Interviewer: The target is a winged helix-turn-helix domain-containing protein from Pseudomonadota, possibly just one domain of it: MPNASYQPSMALREHMLNGERVSLLEAMLLFGVQNPNAEFDRIKKDGFLIKSDRVPMAKILRRINEYAVCKPPEQLPIREIQMTEYWISR

The starting design is an 88-residue minibinder: FEERLEEIKRIFKEAIRAPGMPLSKEELARKLREVAGEDPVLRVAVPFYLHLYEIAKEAGGTPEIVEYVVELADALAPFFDINRRRFQ

Folding the sequences together gives this model.
Amino acid sequence: MPNASYQPSMALREHMLNGERVSLLEAMLLFGVQNPNAEFDRIKKDGFLIKSDRVPMAKILRRINEYAVCKPPEQLPIREIQMTEYWISR
Amino acid sequence: FEERLEEIKRIFKEAIRAPGMPLSKEELARKLREVAGEDPVLRVAVPFYLHLYEIAKEAGGTPEIVEYVVELADALAPFFDINRRRFQ
């Protein structure tokens, strides 16, 4: 039974509070959050620390694949595309 | 829903495949938002496609990068059907 209202921002926050890292792509795609940066700002306002790091896109896509059973295109002709992932730090 | 999502995809593919990716993200956002309207899932699809557009542009926008990002977008698009069910 779905809850009375699914709240994408709360789902994203709960995921991050469990220690998980997330990219903007994942926040939009997997959680349905329209503006992930706005939620990060709210988390910071509540007293948490948001950290970030630049990571290869392949890391993000591998994580998405665990949920989506999809395969990103394997042959990227350029060495790598970089993305940012975010997490709540202690 | 399906028709508008397909139109969003079409607009994205035209923009990213245009030589030199001349549309700014603000121009592309305007085009996509007109199609999305007030649908809560399509309103998430807009920033998703804008983010992929930015990624391709920042990576150099070469035909190889563009086609990789298009393939990626198509591979991930079925998640919007999953998100639609959540917003019931």

How does it sit?

Designer: Every structure and binding effect here is a computed estimate, not a measurement. The binder uses its third and fourth helices. From helix 3, V44, P47, F48, H51 and L52 cover the target's L24, L25, M28, L29 and the loop that follows. From helix 4, L76, F79 and F80 gather around target L29, while Y68, E71 and L72 meet the region of target M57, L61 and P73. Near the binder's end, R86 and F87 reach target Y6.

Interviewer: I65V+Y68R: good idea or bad idea for binding?

Designer: Bad idea; predicted binding drops against the starting design, our parent. The binder's Y68 lies against target P73, L76 and I81, whereas arginine shifts to Q75, L76 and P77. Valine at 65 loses isoleucine's faint touch on target I81. An aromatic ring may suit this nonpolar patch better, but the mutations can't be judged separately.

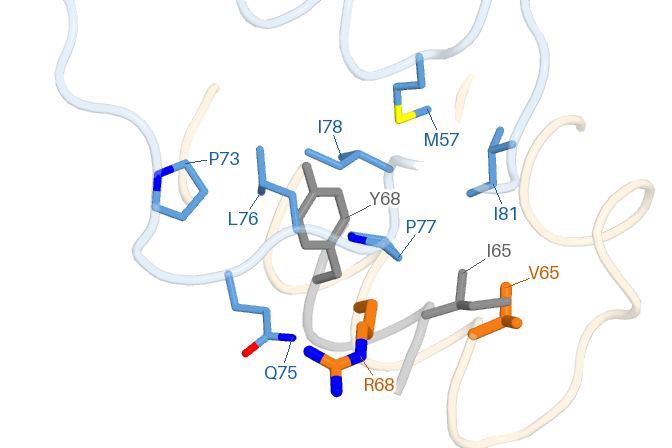
Binder mutations Y68R and I65V near target P73, L76 and I81, with old side chains gray, new ones orange and target residues blue. Throughout, dashed lines are the polar contacts of just the one model drawn; the description keeps to bonds found in a majority of the models.

Interviewer: Would R43G+L72Y bind more weakly than the parent, or more strongly?

Designer: More weakly, the prediction says. Binder position 43 only grazes target Q34 either way. At 72, leucine touches target M57 and L61, while tyrosine keeps L61 but trades M57 for P72 and P73. The ring may fit less well, though glycine could also loosen helix 3.

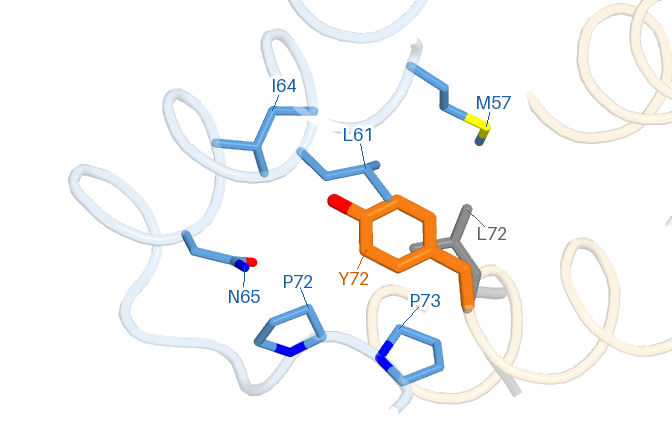
Binder L72Y beside target M57, L61, P72 and P73.

Interviewer: I'm thinking about E71L+F80D. Worth it?

Designer: Probably not; binding is predicted to fall steeply. In the parent, E71 rests on target P73 and F80 on target L29. The variant has no reliable placement, so its contacts are unknown. A charged aspartate beside that leucine is a plausible cause, but remains a guess.

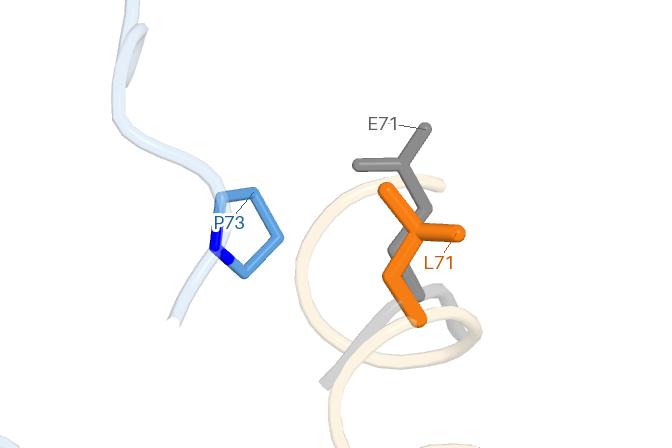
Binder E71L near target P73, with the variant laid onto the parent's pose.

Interviewer: Tell me whether I55V gains or loses affinity.

Designer: Neither; predicted affinity is about unchanged, so the parent stays. Isoleucine sits against target M57 and M83, and the shorter valine only skims them and I81. The binder's H51 picks up target M83, which may compensate.

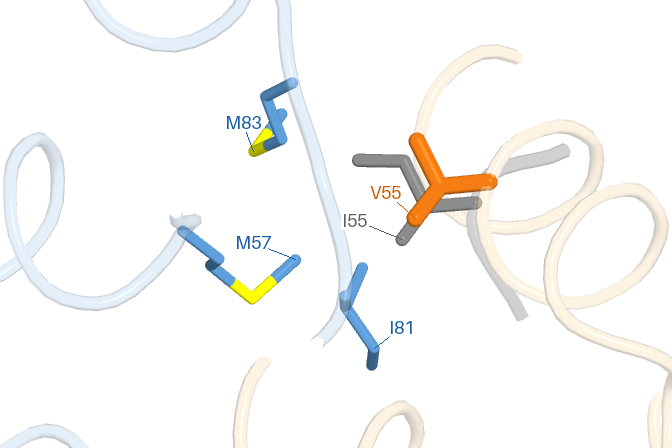
Binder I55V beside target M57, I81 and M83.

Interviewer: A colleague thinks Y68W+F80Y binds more poorly than the parent. Is that so?

Designer: Yes, much more poorly in the prediction. The binder's Y68 normally meets target P73, L76 and I81, and F80 meets L29, but the variant can't be positioned with any certainty. Both residues stay aromatic, so that alone is evidently not enough. The larger ring or the added hydroxyl might be responsible.

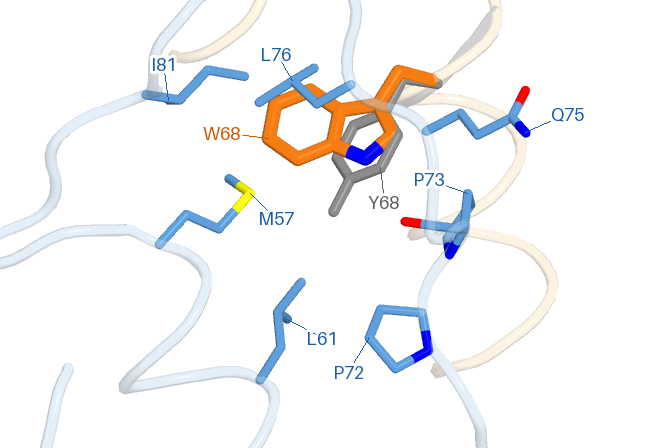
Binder Y68W near target P73, L76 and I81, with the variant laid onto the parent's pose.

Interviewer: For binding, is L72E an upgrade or a downgrade?

Designer: A predicted downgrade. Glutamate still reaches target L61 but gives up M57. The binder's I55 also loses target M57, and its E71 loses P73. This mutation comes alone, so position 72 itself matters. I infer that leucine's compact, nonpolar shape suits this spot, which also fits the tyrosine variant.

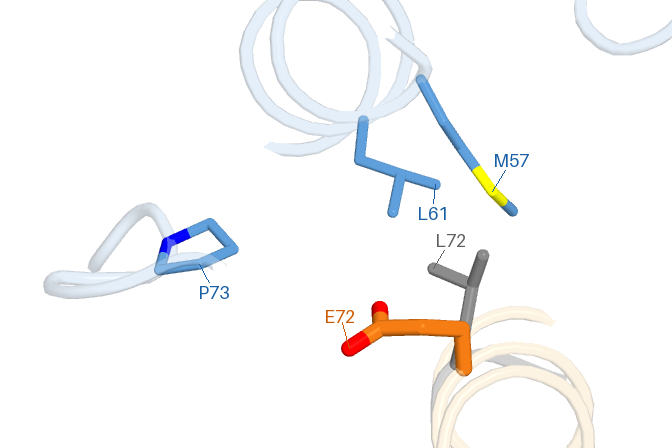
Binder L72E beside target M57, L61 and P73.

Interviewer: L52K: good idea or bad?

Designer: Bad; predicted binding drops sharply. The binder's L52 touches target L25, and with lysine there no trustworthy arrangement emerges. Burying a charge is costly, and might disrupt either the interface or the packing of the binder's own helices.

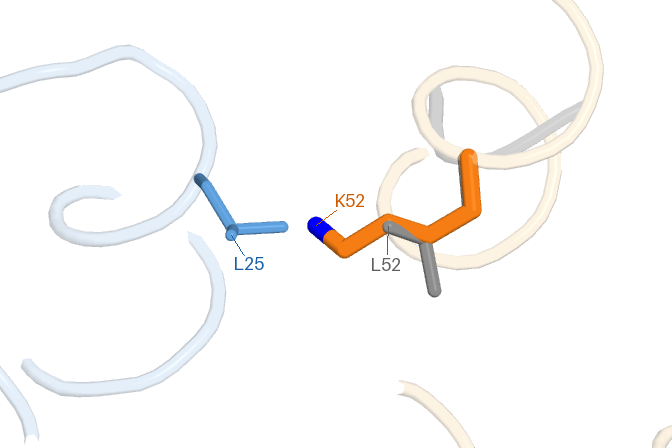
Binder L52K near target L25, with the variant laid onto the parent's pose.

Interviewer: Would R86K bind more weakly or more strongly?

Designer: Probably neither; the two are predicted to be roughly equal, and the parent stays. Like arginine, lysine lies against target Y6 and hydrogen-bonds to the backbone of target L30. Either long, positive side chain can donate a hydrogen bond, which may be all this position needs.

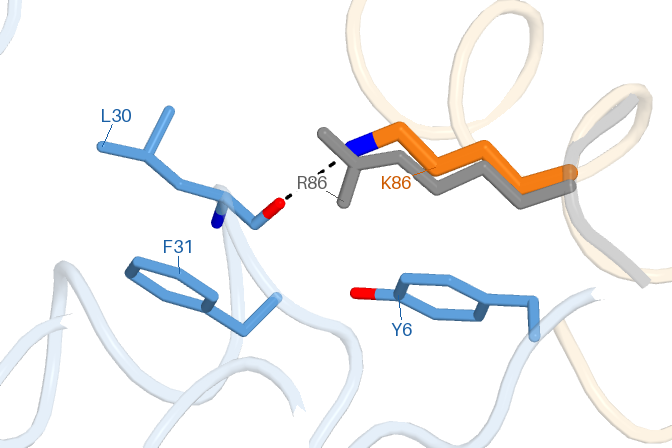
Binder R86K beside target Y6, L30 and F31.

Interviewer: What about P47N+F79L? Worth it?

Designer: Probably, yes. A gain in binding is predicted, and this becomes the parent. Proline at 47 rests against target M28 and Q34, whereas asparagine hydrogen-bonds to the Q34 backbone. Leucine at 79 keeps phenylalanine's contacts with target L29 and A68 and exchanges L30 for C70. The binder's R43 and V44 also settle against target Q34, and F87 reaches F31. Removing a proline may steady helix 3 too, but neither mutation can claim the credit alone.

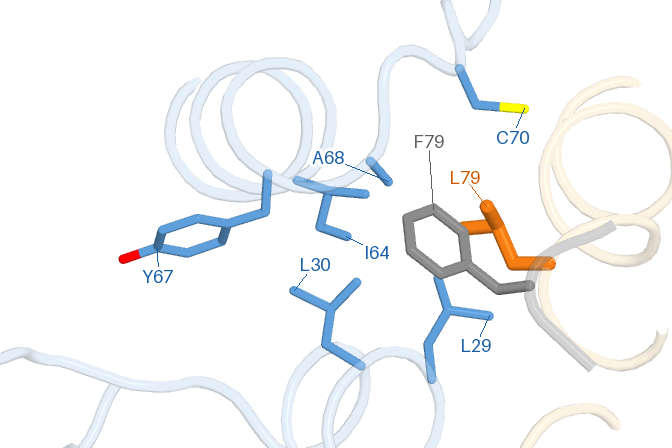
Binder F79L beside target L29, L30, A68 and C70.

Interviewer: Does R43Q+I55W gain or lose affinity?

Designer: It loses predicted affinity against the new parent. Glutamine at 43 merely brushes target Q34, where arginine makes firm contact. Tryptophan at 55 keeps target M57 and M83 and adds I81, yet that extra reach doesn't rescue the pair. The cost could lie in its bulk or in the looser hold on Q34.

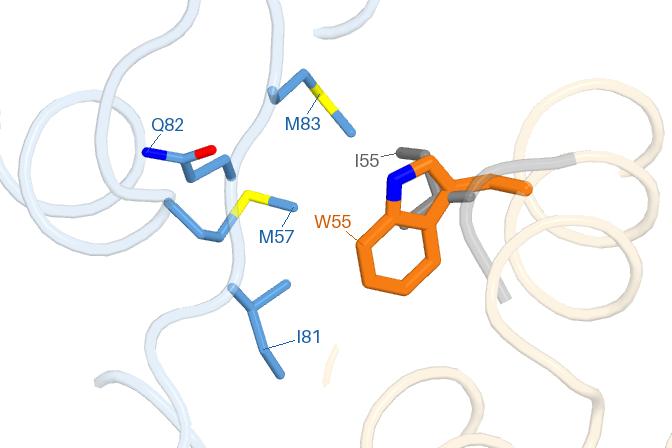
Binder I55W beside target M57, I81 and M83.

Interviewer: My colleague expects N47T+L76F to bind more poorly. Do you agree?

Designer: The prediction agrees with your colleague. Threonine at 47 keeps the hydrogen bond to the target's Q34 backbone and adds M28. Phenylalanine at binder position 76 keeps target L29 and swaps P72 for L61 and I64. Those contacts don't explain the decline. The ring could crowd the site, or the branched threonine could strain its helix.

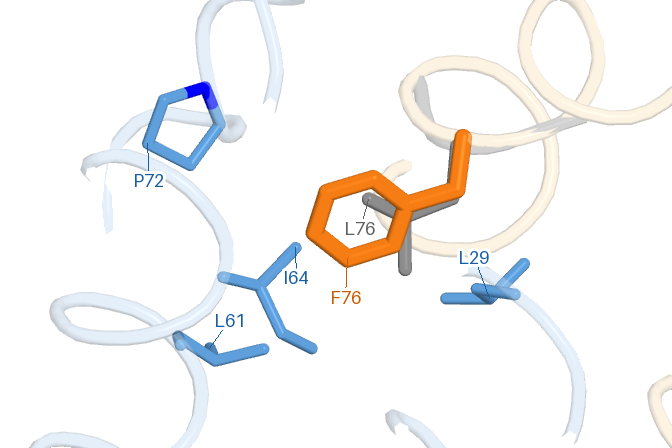
Binder L76F beside target L29, L61, I64 and P72.

Interviewer: Is I55V an upgrade or a downgrade on this parent?

Designer: Neither; it's a sideways move in predicted binding and isn't carried forward. Valine again loosens the contact with target M57 and M83, and the binder's H51 again takes up M83. Position 55 seems to tolerate a slightly smaller nonpolar residue.

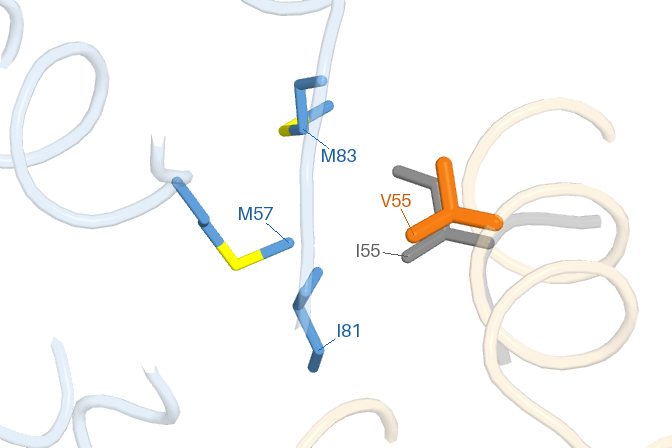
Binder I55V with target M57, I81 and M83.

Interviewer: F80M: good idea or bad?

Designer: Neither, really. Predicted binding holds steady, and the parent stays. Methionine covers target L29 as phenylalanine does. The binder's N83 gains hydrogen bonds to the backbone of target M28 and G32, while its F87 loses F31 and G32. So position 80 needs no ring. Since the aspartate and tyrosine variants fare badly, it may prefer a nonpolar side chain, though each carries another mutation.

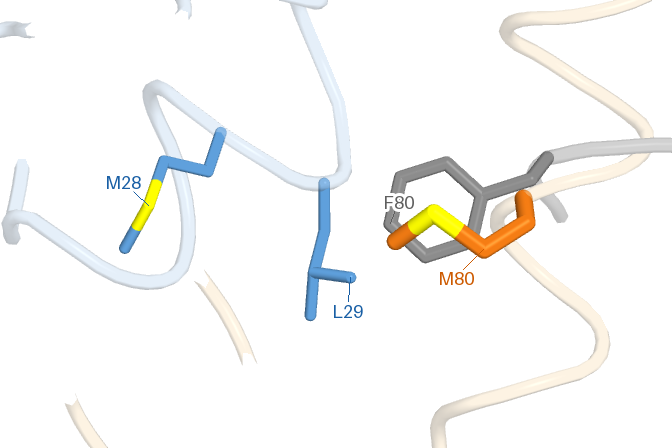
Binder F80M beside target M28 and L29.

Interviewer: Would E71H+L76R bind more weakly or more strongly?

Designer: Far more weakly, by the prediction. In the parent, E71 touches target P73, and binder L76 touches target L29 and P72. The variant finds no dependable binding position. I suspect the charge placed beside L29, but can't rule out the histidine.

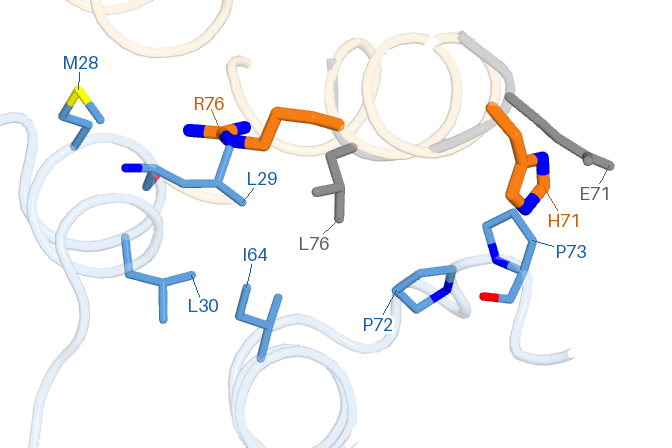
Binder L76R and E71H near target L29, P72 and P73, with the variant laid onto the parent's pose.

Interviewer: I'm considering E71Q+F87L. Worth it?

Designer: Not for binding; no real change is expected, so we keep the parent. Glutamine at 71 has only a light touch on target P73. Leucine at 87 retains target Y6 but lacks phenylalanine's reach to F31 and G32, while the binder's R86 gains Y6. Neither the negative charge at 71 nor the ring at 87 appears essential.

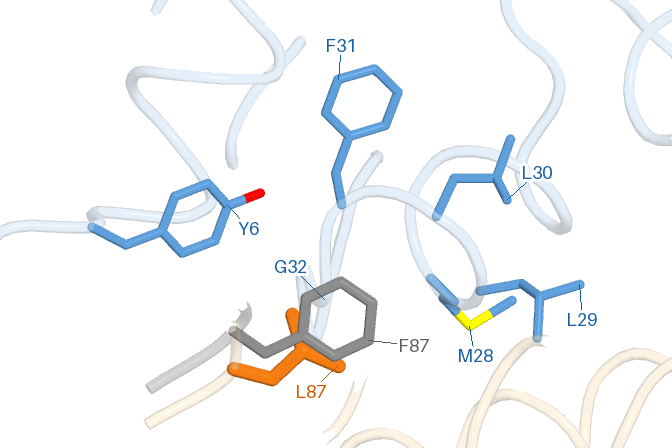
Binder F87L beside target Y6, F31 and G32.

Interviewer: Tell me whether E58K+R86E gains or loses affinity.

Designer: It's predicted to lose affinity. Binder position 58 makes no lasting contact with the target in either form. Glutamate at 86 can't donate arginine's hydrogen bond to the target's L30 backbone, and it disengages. The binder's R43 also loses target Q34, and L79 loses C70. Lysine's tolerance at 86 fits a need for a donor there, although E58K may contribute.

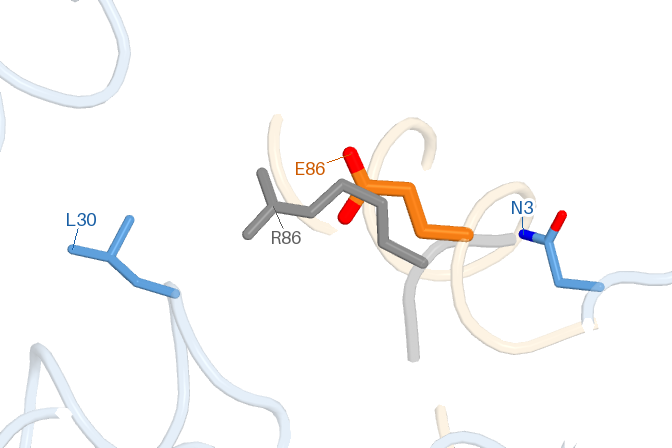
Binder R86E near target N3 and L30.

Interviewer: My colleague thinks N83L binds more poorly than the parent. Is that true?

Designer: No, it's predicted to bind more strongly, and it becomes the parent. The binder's N83 hydrogen-bonds to the target's L29 backbone in the starting design, but has no stable partner after P47N+F79L. Leucine nestles against target F31 and G32. The binder's R86 gains target Y6 and F87 gains P8, though F87 gives up F31, I55 loses target M83 and L79 loses C70. This mutation earns the credit alone, probably by replacing an idle polar group with a nonpolar one that covers F31.

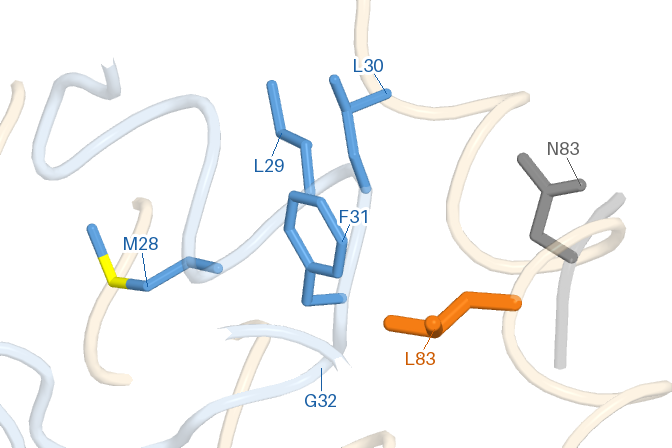
Binder N83L beside target L29, F31 and G32.

Interviewer: Is H51L an upgrade or a downgrade?

Designer: Neither; predicted binding is comparable, so histidine stays. Both side chains lie against target L24, L25 and M28. That suggests filling this space matters more than histidine's polar atoms do.

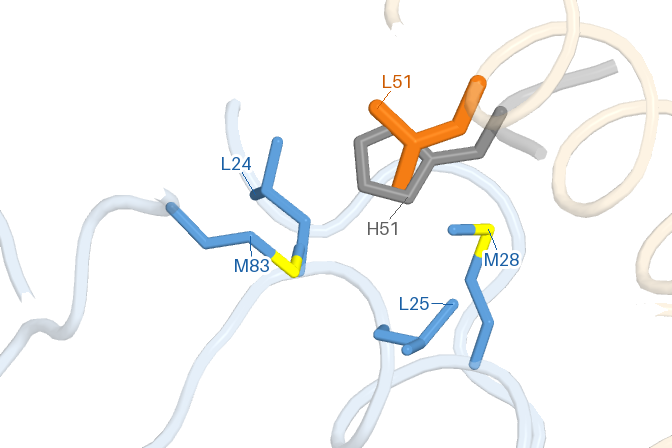
Binder H51L beside target L24, L25 and M28.

Interviewer: Which design comes out best overall?

Designer: The one carrying P47N+F79L+N83L. It has a confidently modelled interface and is predicted to bind far better than the start. Its sequence is: FEERLEEIKRIFKEAIRAPGMPLSKEELARKLREVAGEDPVLRVAVNFYLHLYEIAKEAGGTPEIVEYVVELADALAPLFDILRRRFQ

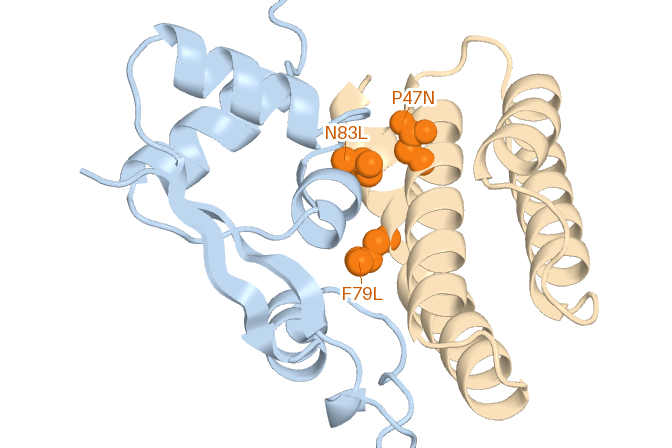
The whole final complex, with the target pale blue, the binder pale orange and the side chains that differ from the start as orange spheres.

Interviewer: So what does this target want from a binder?

Designer: The predictions favor a largely nonpolar face built around target L25, M28 and L29. Binder V44, F48 and H51 supply it from helix 3, and L76, L79 and F80 surround target L29 from helix 4. Leucine serves equally at 51, as does methionine at 80. They also favor leucine at 83 against target F31 and G32, leucine at 72 against M57 and L61, and isoleucine or valine at 55. Tyrosine at 68 is worth retaining near target P73, though its replacements come only in pairs, and 87 accepts phenylalanine or leucine against target Y6.

The favored polar contacts go to the target's backbone: arginine or lysine at 86 for L30, and asparagine at 47 for Q34, whose benefit is seen only together with leucine at 79.

The predictions argue most directly against lysine at 52 and glutamate at 72. Paired mutations add more tentative warnings against charge at 68, 76 and 80, glutamate at 86, tyrosine at 80, and larger rings at 55, 68, 72 and 76. Nonpolar side chains of the right size fare best, and touching more of the target is no guarantee of better predicted binding.